# Mutating a minibinder against an Amphibacillus DUF5085 domain-containing protein

Target sequence: MKIERRGMQFDHLLSYQTVLTRDKWQEGIFIMEELAVGEGIYQNGPFFFSVKNNEDESNNGTFTYFMPINGPVAIEENSDFCFRERFALEDALVMRQADQLLDFYEAETKLRTYAAEQNISLEATTYVVLLEVYNEIMIDLYIPIQNQGNSLC

Starting binder, 93 residues: SEELHEALRALRALFELLHEAAQNGDEEAIEEILEEIEEIYEFVESQDLFNSNEEYMFEELFLMALKLVEEYPELFTGDFLDFLERMRRFRDR

The site was mostly strand surface, with hydrophobic target residues such as F10, V129, L131 and V133 among charged ones, plus loops carrying N44 and Y134. The binder met it with helix 1 (mutated here at positions from 2 to 19) and helix 3 (from 52 to 68). Every structure and binding verdict below came from computation, not measurement.

## Design 1: S52Q and N53R

Binder S52 lay against target M8, Q9 and F10, and N53 against F10; they hydrogen-bonded to the Q9 and N44 backbones, respectively. The sequence containing both mutations was predicted to bind more tightly and became the incumbent.

Q52 bonded to target Y142 and the G7 and Q9 backbones, and R53 to the D11, N44 and I69 backbones. Longer polar side chains probably reached more partners, though neither mutation was tested alone.

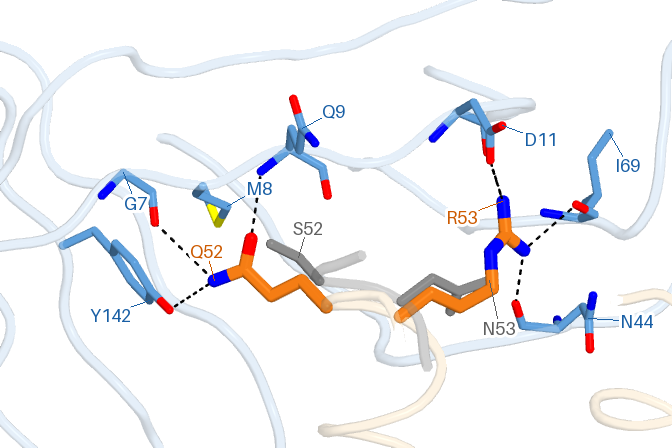
S52Q and N53R, with old side chains gray, new ones orange, and target residues including G7, Q9, D11 and N44 blue. Throughout, dashed lines are the polar contacts of just the one model drawn; some don't hold up in repeat predictions, and the text doesn't count them.

## Design 2: R9I and R53Y

Both binder arginines hydrogen-bonded to target N44, with R53 also reaching D11 and I69. Against the incumbent, this pair likely lost on binding by a wide margin.

I9 made no lasting contact, while Y53 rested on target N44 and G45 without the backbone bonds. Packing apparently could not replace the arginines' hydrogen bonds.

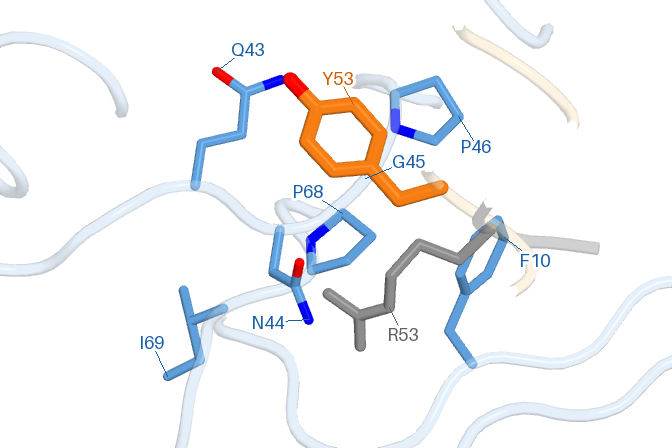
R53Y beside target F10, N44, G45 and I69.

## Design 3: R12Y and M57I

Binder R12 bonded to the target's E132 backbone, and M57 sat against N44 and G45. Grafting these mutations onto the incumbent greatly loosened its predicted grip.

No reliable binding pose emerged, leaving no new contacts to explain the loss.

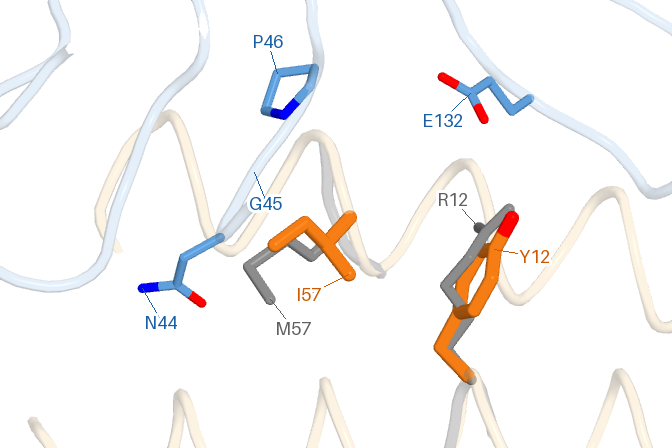
R12Y and M57I overlaid on the earlier pose, near target N44, G45 and E132.

## Design 4: F15W and Q52L

Binder F15 made a backbone hydrogen bond with target Y134, while Q52 bonded to G7, Q9 and Y142. For this variant, expected binding was on par with the incumbent's, and it was not adopted.

W15 kept the backbone bond, and L52 traded hydrogen bonds for packing against target M8 and F10. That hydrophobic contact may have compensated.

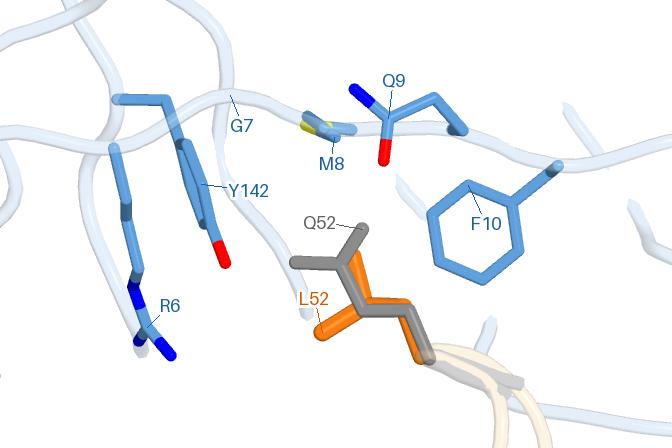
Q52L beside target G7, M8, Q9, F10 and Y142.

## Design 5: Y56I and M64R

Binder Y56 nestled among target F10, P46, V129 and L131 and hydrogen-bonded to D140 and Y142. Binder M64 covered target V133 and Y134. With these swapped in, the binder ended up far weaker in the prediction.

Its placement was uncertain. Plausibly, isoleucine lacked the necessary ring and hydroxyl, or arginine's charge suited the hydrophobic patch poorly.

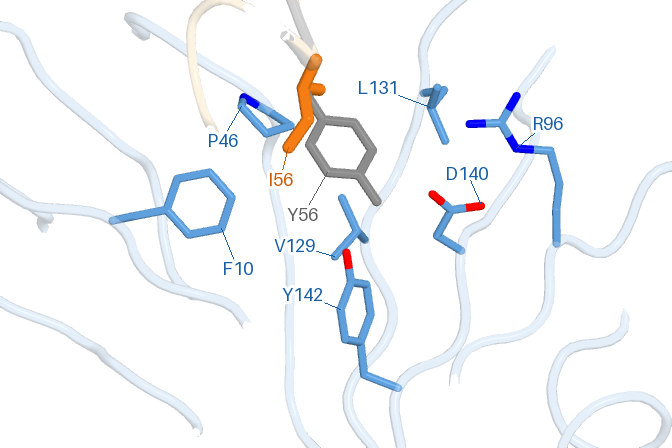
Y56I overlaid on the earlier pose, among target F10, L131, D140 and Y142.

## Design 6: H19F and K67D

Binder H19 and K67 both touched target Y134, and K67 formed a salt bridge with E136. The sequence containing these mutations was predicted to bind far more loosely.

F19 still touched target Y134, but D67 put negative charge beside E136. Turning attraction into repulsion probably contributed.

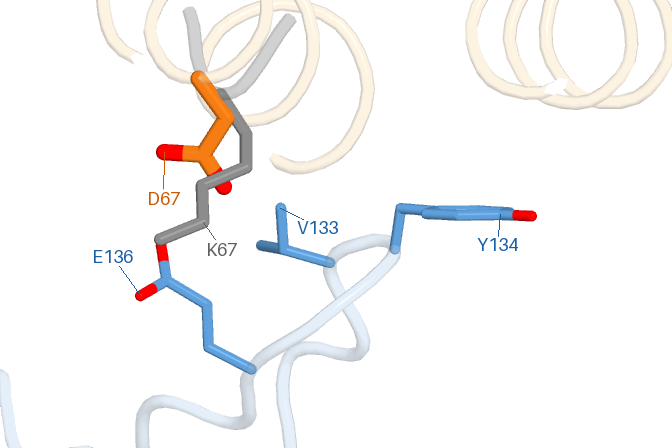
K67D beside target V133, Y134 and E136.

## Design 7: R12N and M64F

Binder R12 held the target's E132 backbone, and M64 contacted neighboring V133 and Y134. Against the incumbent, this pair likely lost heavily on binding.

The complex could not be modelled confidently. Asparagine may have been too short, or phenylalanine too rigid.

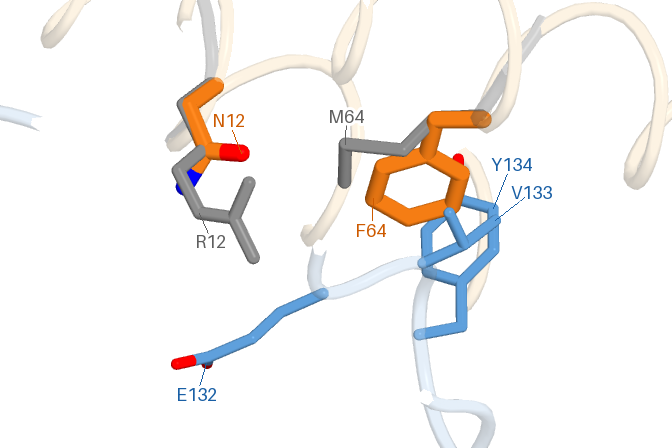
R12N and M64F overlaid on the earlier pose, by target E132, V133 and Y134.

## Design 8: H19F and M64W

Binder H19 and M64 shared target Y134, with M64 also touching V133. Grafting in the two aromatics loosened the incumbent's modelled grip.

Both kept those contacts, and W64 added a bond to the target's E132 backbone. However, binder R12 lost its own bond there, and F15 and E16 lost their interactions with target Y134. The added bulk may have displaced helix 1.

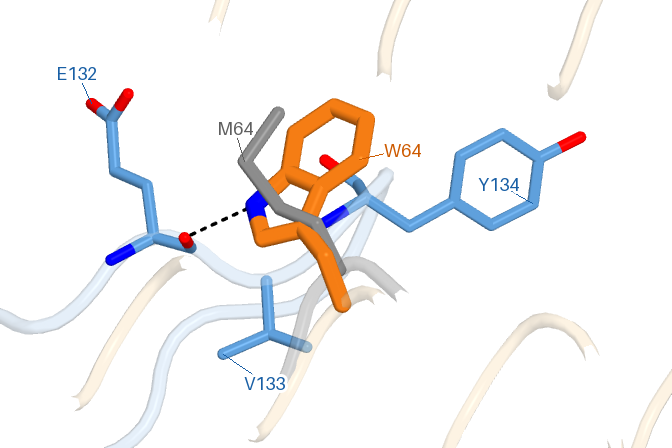
M64W beside target E132, V133 and Y134.

## Design 9: E16L and E60D

Binder E16 leaned on target Y134, while E60 lay against L131 and bonded to the E132 backbone. For this variant, expected binding was much weaker than the incumbent's.

There was no trustworthy pose. Aspartate preserved the charge at 60, so shorter reach, or the change at 16, could have been responsible.

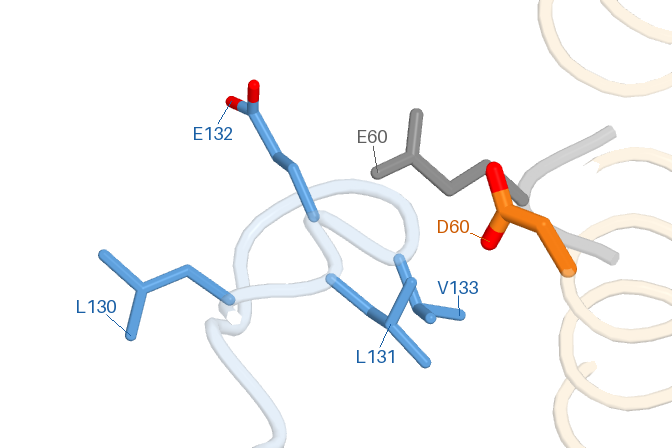
E60D beside target L130 through V133.

## Design 10: E16A and E60Q

The same binder glutamates, contacting target Y134, L131 and E132, became alanine and glutamine. With these swapped in, the predicted result was a much weaker binder.

The pose was again unresolved. Glutamine kept the length at 60 but changed its charge and hydrogen bonding; that, or trimming E16, might have mattered.

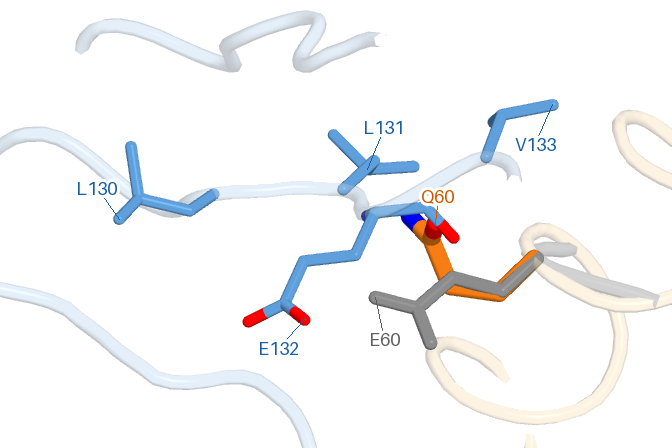
E60Q overlaid on the earlier pose, beside target L130 through V133.

## Design 11: E2Y and E60Y

Binder E2 only grazed target N70, whereas E60 engaged L131 and E132. The sequence containing both tyrosines was predicted to bind far more loosely.

No dependable arrangement was found. A bulky ring may have fitted poorly where E60 met the target backbone.

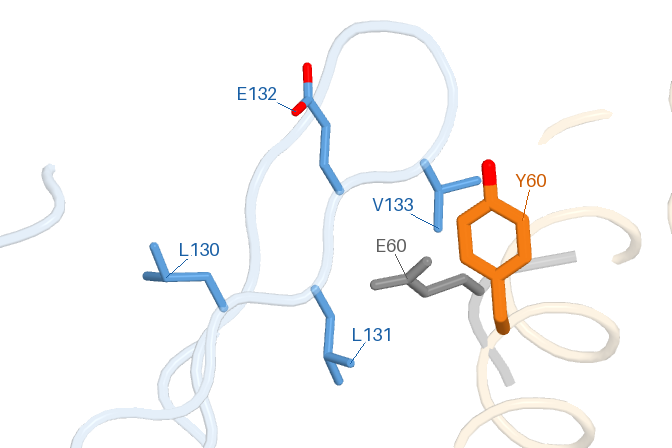
E60Y beside target L130 through V133.

## Design 12: R9Y and L68P

Binder R9 bonded to target N44, and L68 touched Y134. Against the incumbent, these mutations likely lost badly on binding.

Neither new residue held a steady contact, and binder R12, F15 and E16 also lost interactions. Proline may have distorted helix 3, compounding the missing bond to target N44.

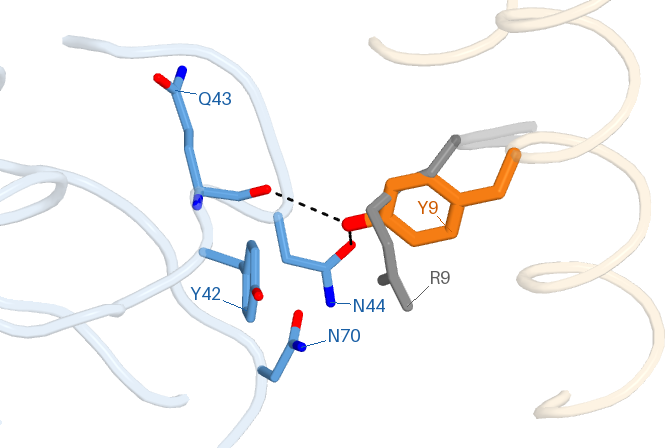
R9Y near target Y42, Q43, N44 and N70.

## Design 13: R9Q and Y56I

Binder R9 reached target N44, while Y56 combined hydrophobic packing with bonds to D140 and Y142. Grafting this pair onto the incumbent sharply loosened its computed grip.

As in design 5, the binder had no convincing placement. That cast suspicion on the shared Y56I without isolating it.

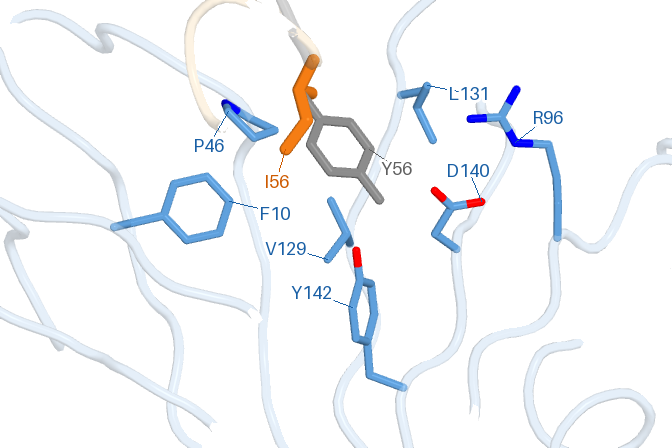
Y56I overlaid on the earlier pose, among target P46, V129, D140 and Y142.

## Design 14: R12A and F15P

Binder R12 and F15 hydrogen-bonded to target E132 and Y134, respectively. For this variant, expected binding was far weaker than the incumbent's.

A12 merely brushed target N44, P15 had no stable contact, and binder Q52 lost its bonds to G7 and Y142. Proline lacks a backbone NH and may have disrupted helix 1, while alanine could not replace arginine's bond.

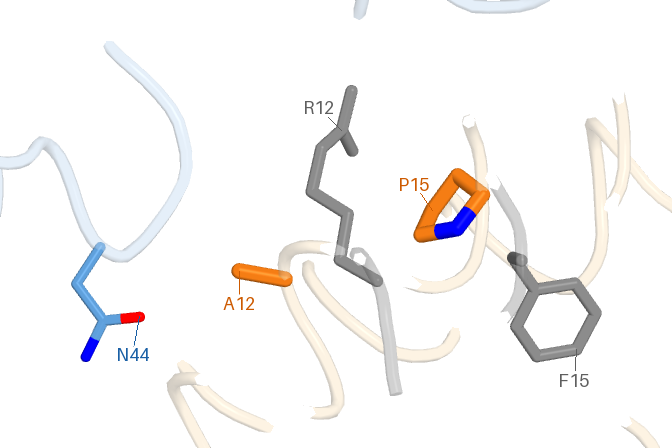
R12A and F15P with target N44, the old binder overlaid on the new pose.

## Design 15: E2H and H5S

Binder E2 skimmed target N70, and H5 hydrogen-bonded to N44 in the incumbent. With these swapped in, the binder ended up stronger in the prediction and became the incumbent.

H2 made no persistent contact, and S5 scarcely reached target N44. The contacts did not explain the gain.

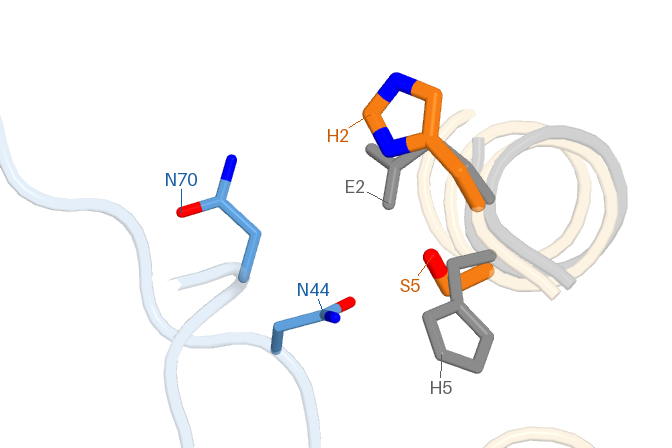
E2H and H5S near target N44 and N70.

## What this target wanted

The best design carried E2H, H5S, S52Q and N53R. Its interface was confidently modelled, and its predicted binding was far better than the starting binder's.

Final sequence: SHELSEALRALRALFELLHEAAQNGDEEAIEEILEEIEEIYEFVESQDLFNQREEYMFEELFLMALKLVEEYPELFTGDFLDFLERMRRFRDR

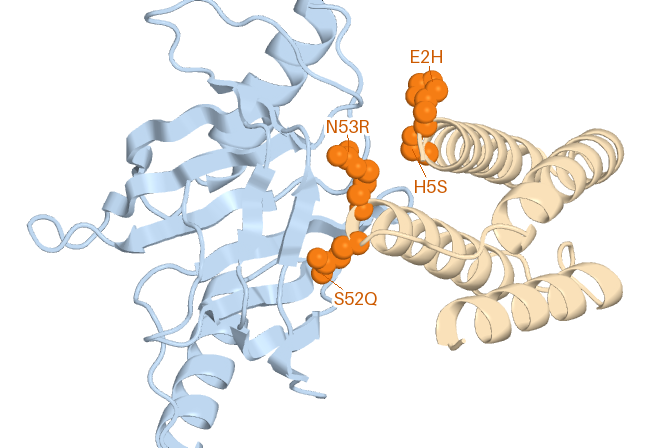
The final complex, with the target pale blue, the binder pale orange and mutated side chains as orange spheres.

The predictions favored a helix 3 combining hydrophobic packing with bonds to the target backbone. That meant arginine at 53 by target N44, tyrosine at 56 reaching D140 and Y142, and glutamate at 60 against the E132 backbone. Position 52 suited glutamine, although leucine tied alongside F15W. Binder L63 and flexible M64 covered target V133, while binder E59 and K67 paired with target R96 and E136; positions 59 and 63 were never varied. On helix 1, the favored designs kept arginines at 9 and 12 for target N44 and E132.

The predictions argued against prolines in the contact helices, negative charge at 67, aromatics or arginine at 64, and replacing binder R9, R12, R53, Y56 or E60. Because mutations always came in pairs, each single-position preference remained an inference.